# Designing a Nanobody Against a Putative NUDIX Hydrolase

The target was a putative NUDIX hydrolase, numbered sequentially along the chain shown: MSVKNFVRVIIQNEKGELLVIFEKKWNCWVFPGGKIEPNEAPLEAAKREAFEETNLVIEDLEIVAEKVFSGKNQSCIGYLVKVNRYSGEVKNKELEKIADIKFKQIDYEFAVNRLFYAIEF

The starting binder was a nanobody, also numbered sequentially rather than by an antibody scheme: QVQLVESGGGLVQAGGSLRLSCAASGFTFSRAHFYWYRQAPGKEREWVAAINLRIGITRYADSVKGRFTISRDNAKNTVYLQMNSLKPEDTAVYYCNVEIRIASLYSEDYWGQGTQVTVSA

A model of the two together, with the target as the first chain:
């Protein structure tokens, strides 16, 4: 049974730090992102979710990884999107779901290899 | 495959105690949230207690606070419900339930078969 596919975005600042959000439900850090809506392309979803969660406008996007996820009752594709340019100031726009947003120093190759899961610090 | 096996139910007099166990297998224990639910005859299933297995944070329904304690033994992949000061209104089938994160944005629920707890006056 297929469910909505999803995106996660890599937003890097001038210091090389990656933007992460702290999820209240699972009590862990993840990259910004969300479900792809019907008739929405992965890159469109990346732009919408980044703005909805963090207030950032992202541009010059490319998909750098895909992974198929299959559970007992669900299957979907996760897309990892690299952001080459962004503007705006970070703001937590989903206070009910997100406890914190910050830039953290995270190795890029580690990020690409593990971003579909929670990030342990 | 995920399996949950409850045990420890039975008949007890009011004021007594019981300890329920939920033995779990088939998933990464640390990436799950465990819940105890109960269902009395003719009533809807209701939440009793929760534990986040990664960090050990617990929550309780108001009706059981101070009397029931949820805990875990990570080495045995087992979650417990210690029920003290039992009352006739605690009579119900008790179910363990696990929510397992299968992808960044998705989880799946699994249920045990339940164990009967009967509290006599």
């Amino acid at each position: 049974m297929s469910v909505k596919n999803f995106v996660r975005v890599i937003i890097q600042n001038e210091k090389g730090e990656l933007l992460v959000i702290f999820e209240k439900k699972w009590n862990c850090w993840v990259f910004p992102g969300g479900k792809i809506e019907p008739n929405e392309a992965p890159l469109e979803a990346a732009k919408r979710e980044a703005f909805e969660e963090t207030n950032l406008v992202i541009e010059d996007l490319e998909i750098v990884a895909e992974k198929v996820f299959s559970g007992k009752n669900q299957s979907c594709i996760g897309y990892l999107v690299k952001v080459n340019r962004y503007s705006g100031e970070v703001k937590n726009k989903e206070l009910e779901k997100i406890a914190d947003i910050k830039f953290k120093q995270i190795d890029y190759e580690f990020a690409v290899n593990r971003l579909f899961y929670a990030i342990e610090f | 495959q995920v399996q949950l096996v409850e045990s420890g139910g039975g008949l007890v007099q009011a004021g007594g105690s019981l300890r329920l166990s939920c033995a779990a297998s088939g998933f990464t224990f640390s990436r799950a949230h465990f819940y105890w639910y109960r269902q009395a005859p003719g009533k809807e299933r209701e939440w009793v207690a929760a534990i986040n297995l990664r960090i050990g944070i617990t929550r309780y329904a108001d009706s059981v606070k101070g009397r029931f304690t949820i805990s875990r033994d990570n080495a045995k992949n087992t979650v417990y419900l210690q029920m003290n000061s039992l009352k006739p209104e605690d009579t119900a089938v008790y179910y363990c339930n696990v929510e397992i994160r299968i992808a960044s944005l998705y989880s799946e629920d699994y249920w045990g078969q339940g164990t009967q707890v009967t509290v006599s006056a």

Every structure and every verdict on binding below was computed from a modelled interface, and none was measured.

## Serine 104 to leucine, with leucine 105 to arginine

This design changed two neighbours in the binder's CDR3, serine 104 to leucine and leucine 105 to arginine. It was less likely to bind than the starting design, by the model, so neither substitution was kept. The model could not place the binder reliably on the target before or after the change, so no contacts explain the result. The pair put a greasy side chain where a small polar one had been, and a positive charge where a greasy one had been. The two effects could not be separated.

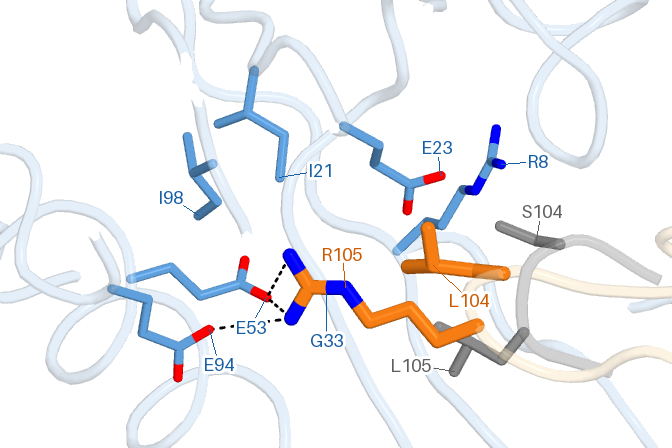
Serine 104 to leucine and leucine 105 to arginine, with the old side chains in gray, the new ones in orange and target residues including Arg8, Glu23 and Glu53 in blue. Throughout, dashed lines are the polar contacts of just the one model drawn; the text goes by what most predictions agree on, which may be fewer bonds.

## Arginine 101 to glycine, with tyrosine 106 to phenylalanine

Both substitutions again fell in CDR3: arginine 101 became glycine and tyrosine 106 became phenylalanine. The design was predicted to bind about as well as the starting design, which remained the best design so far. There was still no dependable placement on the target, so the contacts had nothing to say. Chemically, glycine removed a long, charged side chain, while phenylalanine kept tyrosine's ring and dropped its hydroxyl.

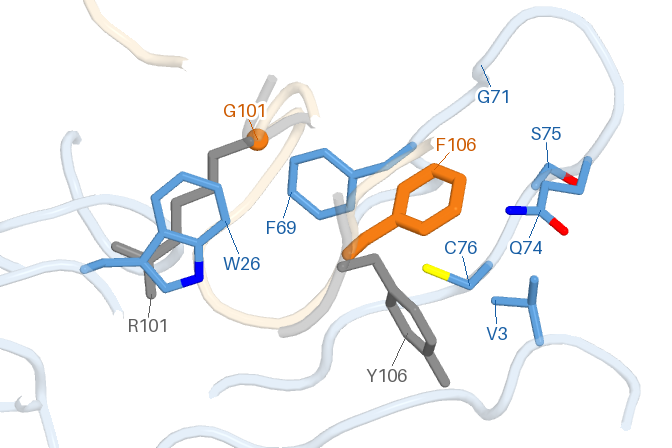
Arginine 101 to glycine and tyrosine 106 to phenylalanine, near target residues including Val3, Trp26, Phe69 and Gln74.

## Tyrosine 106 to phenylalanine

Here tyrosine 106 to phenylalanine was made alone on the starting design. By the model, the result was far more likely to bind, and it became the best design so far. The binder now had a well-defined predicted position, with Phe106 lying against the target's Val3, Phe69, Ser70, Gly71, Gln74, Ser75 and Cys76. A plausible reason is that a plain aromatic ring can be buried there without leaving a hydroxyl in need of a partner. The previous design carried the same phenylalanine without the gain, which suggests that losing Arg101 had cancelled it.

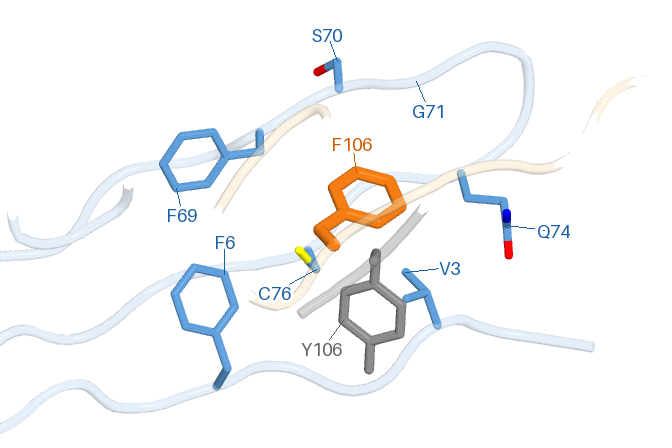
Tyrosine 106 to phenylalanine, with target residues including Val3, Phe69, Gly71 and Gln74.

## Arginine 54 to tyrosine

In CDR2, arginine 54 was changed to tyrosine on the design carrying Phe106. The new design was predicted to bind worse, and arginine stayed. The side chain of Arg54 had formed hydrogen bonds to the target's backbone at Trp26 and Asn27. Tyr54 only rested against Asn27. The loss of those hydrogen bonds probably accounts for at least part of the drop.

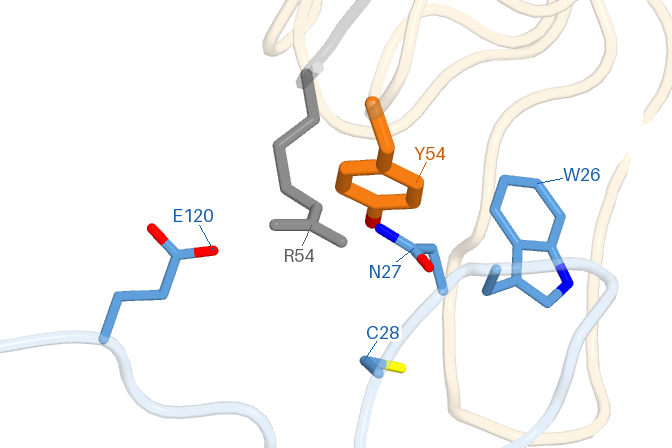
Arginine 54 to tyrosine, with target residues Trp26, Asn27, Cys28 and Glu120.

## Histidine 33 to isoleucine, with isoleucine 55 to histidine

This design combined histidine 33 to isoleucine in CDR1 with isoleucine 55 to histidine in CDR2. It was more likely to bind, by the model, and both substitutions were carried forward. The direct contacts hardly changed: residue 33 still lay against the target's Lys25 and Trp26, and residue 55 still touched Asn27. Nearby, the binder's Ile57 also came to rest against Asn27, while Arg54 lost its hydrogen bonds to the backbone of Trp26 and Asn27. Those bonds were evidently not indispensable in this new setting. Greasy isoleucine may suit the face of Trp26 better than histidine did, but the pair was tested only together, so the credit cannot be assigned.

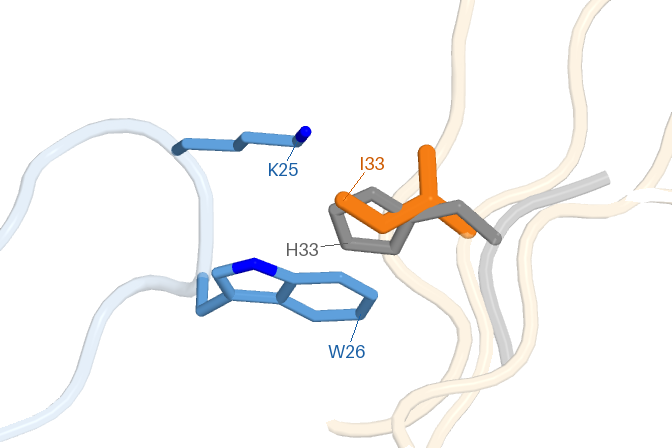
Histidine 33 to isoleucine, with target residues Lys25 and Trp26.

## Isoleucine 100 to arginine, with serine 104 to leucine

Two CDR3 positions changed here, isoleucine 100 to arginine and serine 104 to leucine. The design was predicted to bind far worse than the best design so far, and both were dropped. Residue 100 had no lasting contact with the target in either form. Ser104 had hydrogen-bonded to the target's Arg8. Leu104 instead lay against Arg8, Val30, Phe116, Tyr117 and Ala118, and its backbone hydrogen-bonded with that of Phe116. Losing a polar partner for Arg8 may have hurt, but leucine made more contacts than serine had, so the contacts do not explain so large a fall.

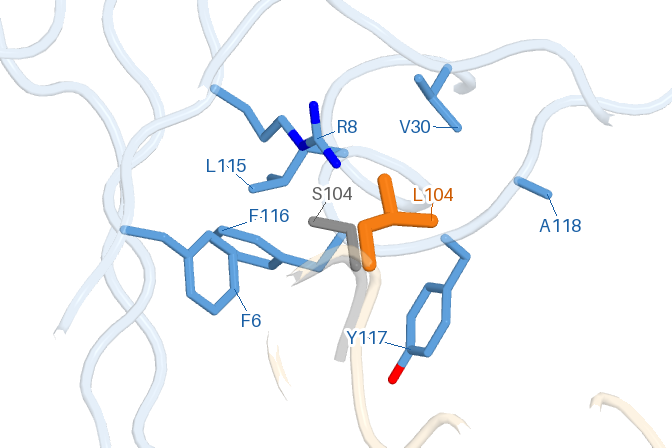
Serine 104 to leucine, with target residues including Arg8, Val30, Phe116 and Tyr117.

## Asparagine 52 to valine, with leucine 105 to phenylalanine

Asparagine 52 in CDR2 became valine, and leucine 105 in CDR3 became phenylalanine. The model rated this design more likely to bind, and both substitutions joined the best design so far. Asn52 had hydrogen-bonded to the backbone of the target's Trp26, whereas Val52 made only slight contact with Lys25 and Trp26. Leu105 had covered Phe6, Arg8 and Gly34, and Phe105 reached Gly33 and Lys35 as well. Elsewhere, the side chain of Arg59 gained hydrogen bonds to the backbone of Lys24 and Lys25, Ser104 came to touch Phe6, and Phe106 moved off Phe69. The wider reach of the larger aromatic ring is a likely contributor, though the pair was not split.

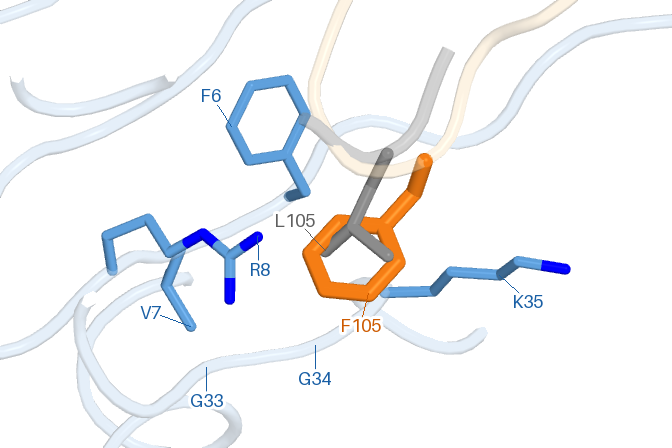
Leucine 105 to phenylalanine, with target residues including Phe6, Arg8, Gly33, Gly34 and Lys35.

## Arginine 101 to isoleucine

Arginine 101 in CDR3 was changed to isoleucine, alone. The design was much less likely to bind, by the model, and arginine was retained. Arg101 had formed a salt bridge with the target's Glu23 and lain against Trp26, despite sitting near the similarly charged Arg8. Ile101 kept only the contact with Trp26. The binder's Glu99 also left Trp26, and Arg59 lost its hydrogen bond to the backbone of Lys25, while Phe106 regained Phe69. The simplest inference is that isoleucine, having no charge, left Glu23 without its partner.

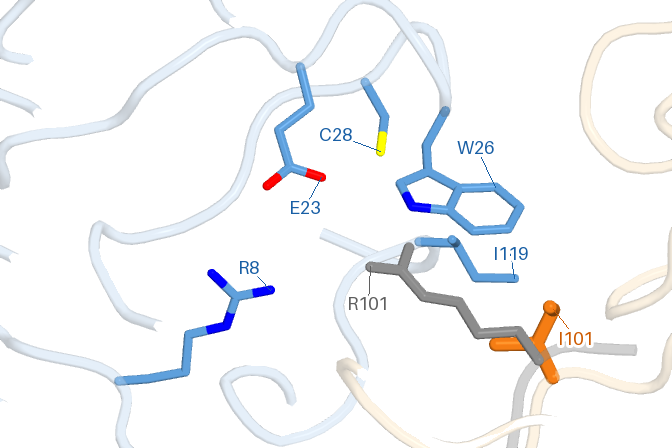
Arginine 101 to isoleucine, with target residues including Arg8, Glu23 and Trp26.

## Tyrosine 35 to phenylalanine, with alanine 103 to asparagine

This design paired tyrosine 35 to phenylalanine in CDR1 with alanine 103 to asparagine in CDR3. It was predicted to bind far worse, and neither substitution was kept. Tyr35 had only grazed the target's Lys25, and Phe35 made no lasting contact. Ala103 had nestled against Phe6 and Phe69, while Asn103 touched only Phe69. Around it, Ser104 left Phe6, Phe105 left Gly33 and Phe106 left Val3. Two new hydrogen bonds, from the backbone of Ser104 to Arg8 and from the side chain of Glu108 to the backbone of Asn73, did not make up for this. Polar asparagine was probably a poor match for two phenylalanine rings, although the pair leaves some doubt.

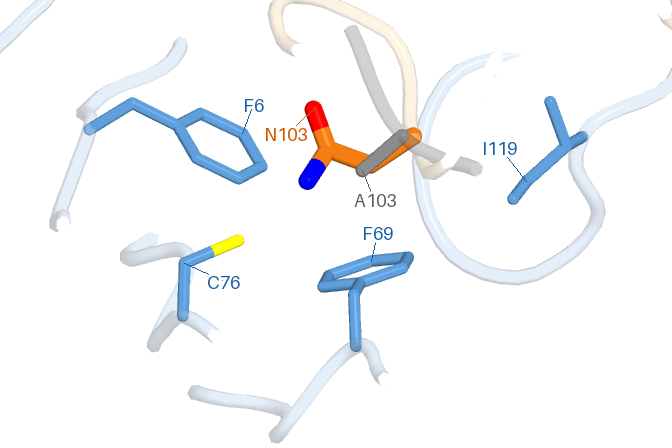
Alanine 103 to asparagine, with target residues Phe6, Phe69, Cys76 and Ile119.

## Glutamate 99 to tyrosine, with serine 104 to tyrosine

Two tyrosines entered CDR3, replacing glutamate 99 and serine 104. By the model, this design was far less likely to bind, and the best design so far stood. Glu99 had formed a salt bridge with the target's Lys25 and rested against Trp26, while Ser104 had touched Phe6 and hydrogen-bonded to Arg8. With both replaced, the model no longer settled on a reliable position for the binder. Losing the negative charge opposite Lys25 is one likely cause and added bulk at 104 another, but the design cannot tell them apart.

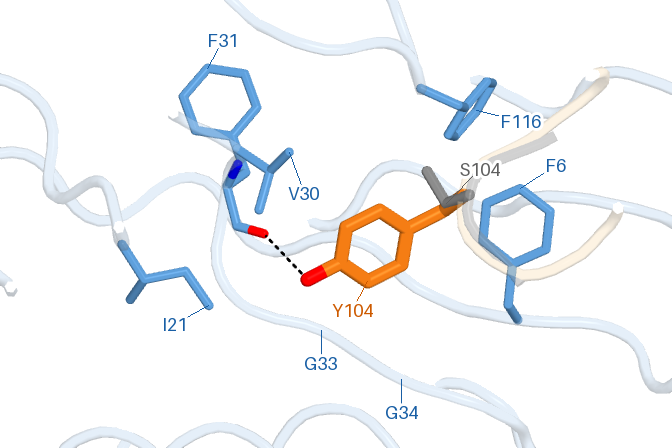
Serine 104 to tyrosine, with target residues including Phe6, Val30, Gly33 and Phe116.

## Isoleucine 33 to leucine, with phenylalanine 106 to threonine

Isoleucine 33 in CDR1 became leucine, and phenylalanine 106 in CDR3 became threonine. The design was predicted to bind much worse, and both were set aside. Leu33 kept the contacts with the target's Lys25 and Trp26. Phe106 had covered Val3, Gly71, Gln74, Ser75 and Cys76, but Thr106 held only Gln74. A new salt bridge from Arg54 to Glu120 and a hydrogen bond from the side chain of Glu108 to the backbone of Asn73 did not compensate. The contacts point towards threonine, which is too small to replace the ring, though leucine's share was not tested alone.

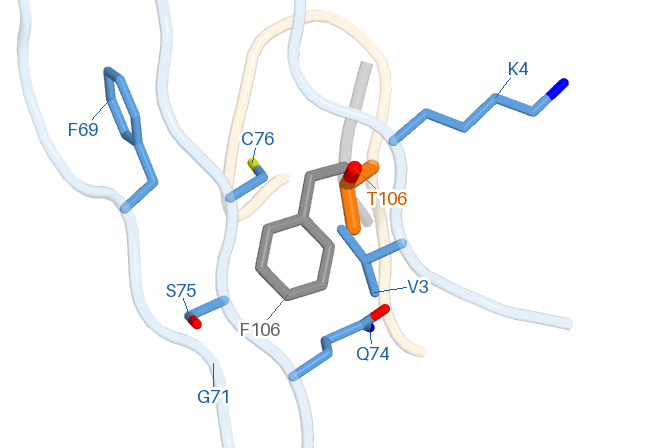
Phenylalanine 106 to threonine, with target residues including Val3, Gly71, Gln74 and Cys76.

## Arginine 31 to asparagine, with alanine 32 to glycine

Two adjacent CDR1 residues were trimmed, arginine 31 to asparagine and alanine 32 to glycine. The model saw next to no change in expected binding, and the best design so far was left as it was. Arg31 and Ala32 had each made only slight contact with the target's Trp26. Asn31 lost that contact and Gly32 kept it. With so little at stake at either position, a flat result is unsurprising.

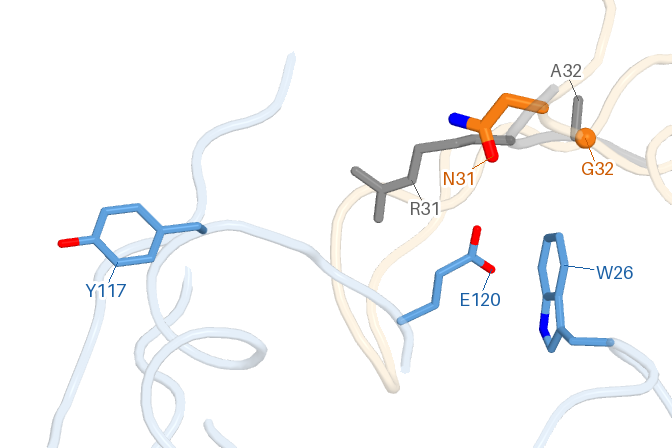
Arginine 31 to asparagine and alanine 32 to glycine, with target residues Trp26, Tyr117 and Glu120.

## Alanine 103 to isoleucine

Alanine 103 in CDR3 was enlarged to isoleucine. Predicted binding was about the same, and alanine stayed. Ile103 kept the contacts with the target's Phe6 and Phe69 and added Phe116 and Tyr117. The side chain of Ser104 also gained a hydrogen bond to the backbone of Phe116, while Ile102 moved off Phe69. A greasy side chain evidently suited this spot at either size, but the contacts do not show why the additions brought no benefit.

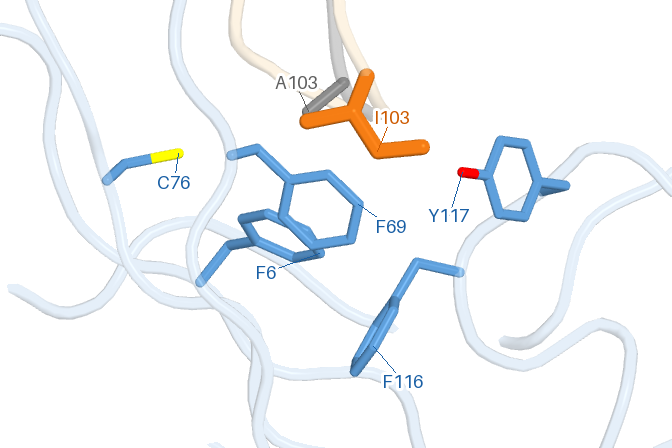
Alanine 103 to isoleucine, with target residues including Phe6, Phe69, Phe116 and Tyr117.

## Histidine 55 to phenylalanine

Histidine 55 in CDR2 was replaced by phenylalanine. The design was neither more nor less likely to bind, by the model, and histidine was retained. The side chain of His55 had hydrogen-bonded to the backbone of the target's Asn27 and rested against that residue. Phe55 kept only the second contact. The hydrogen bond therefore seems to have added little, or the larger ring made up for it.

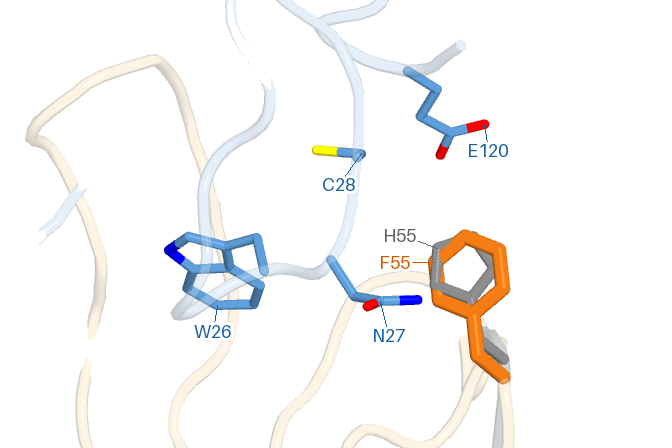
Histidine 55 to phenylalanine, with target residues Trp26, Asn27, Cys28 and Glu120.

## Arginine 101 to valine

Arginine 101 in CDR3 was changed to valine, alone. The design was predicted to bind far worse, and arginine stayed. Val101 still lay against the target's Trp26, but the salt bridge with Glu23 was gone. Arg59 also lost its hydrogen bonds to the backbone of Lys24 and Lys25, and Ile33 drew away from Lys25. As with isoleucine, an uncharged side chain could not pair with Glu23, which is the likeliest reason for the fall.

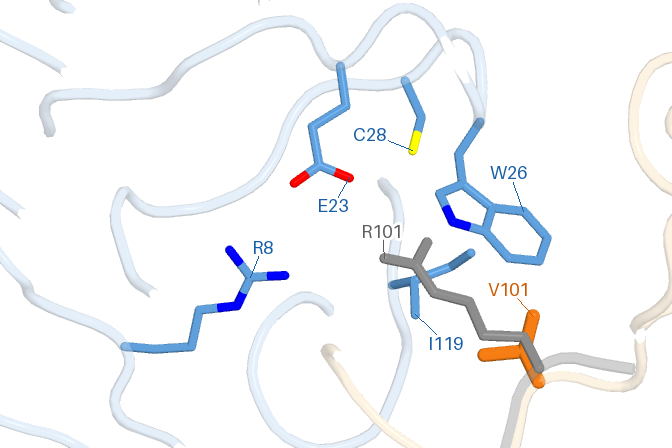
Arginine 101 to valine, with target residues including Arg8, Glu23 and Trp26.

## The best design overall

The best design was the one that had added asparagine 52 to valine and leucine 105 to phenylalanine. It also carried histidine 33 to isoleucine, isoleucine 55 to histidine and tyrosine 106 to phenylalanine. By the model, it was far more likely to bind than the starting design. Its sequence was: QVQLVESGGGLVQAGGSLRLSCAASGFTFSRAIFYWYRQAPGKEREWVAAIVLRHGITRYADSVKGRFTISRDNAKNTVYLQMNSLKPEDTAVYYCNVEIRIASFFSEDYWGQGTQVTVSA

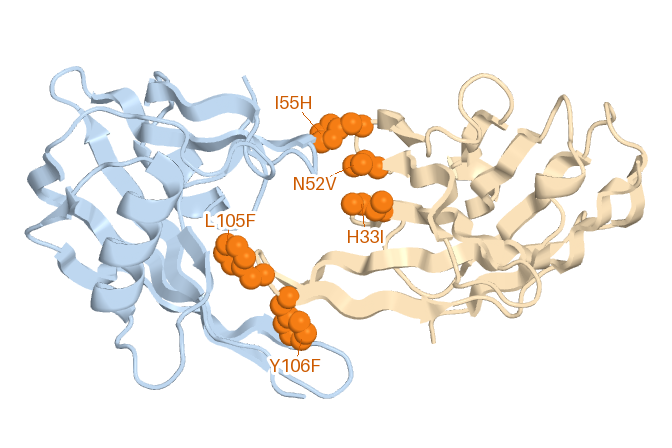
The whole final complex, with the target in pale blue, the binder in pale orange and the side chains that differ from the start as orange spheres.

## What this target wants from a binder

The predictions favor a CDR3 that combines aromatic rings with well-placed charges. Position 106 wants phenylalanine, to cover the target's surface from Val3 to Cys76. Tyrosine did far worse there, and threonine failed in a pair. Position 105 appears to want a large greasy side chain over Phe6, Arg8 and the glycines at 33 and 34. Phenylalanine came with a gain and arginine with a loss, but each was tested alongside another substitution.

Position 101 wants arginine, to pair with Glu23. This is the best-isolated charge lesson, since isoleucine and valine each failed alone. Glutamate at 99 probably matters in the same way, opposite Lys25, though it was replaced only in a pair. Position 104 seems best left as small, polar serine near Arg8, because every design with leucine or tyrosine there was predicted to bind worse, always with a second change present. Position 103 accepts alanine or isoleucine against Phe6 and Phe69, while asparagine is better avoided.

Around Lys25, Trp26 and Asn27, the demands look looser. Isoleucine at 33 is a reasonable choice, and 55 tolerates histidine or phenylalanine. Arginine at 54 was better than tyrosine in the one direct comparison, made before other changes altered its contacts. Positions 31 and 32 can be trimmed at little predicted cost.

The main things to avoid are removing the charge that faces Glu23, shrinking the ring at 106, and judging a substitution by its number of contacts, since several designs gained contacts without any predicted benefit.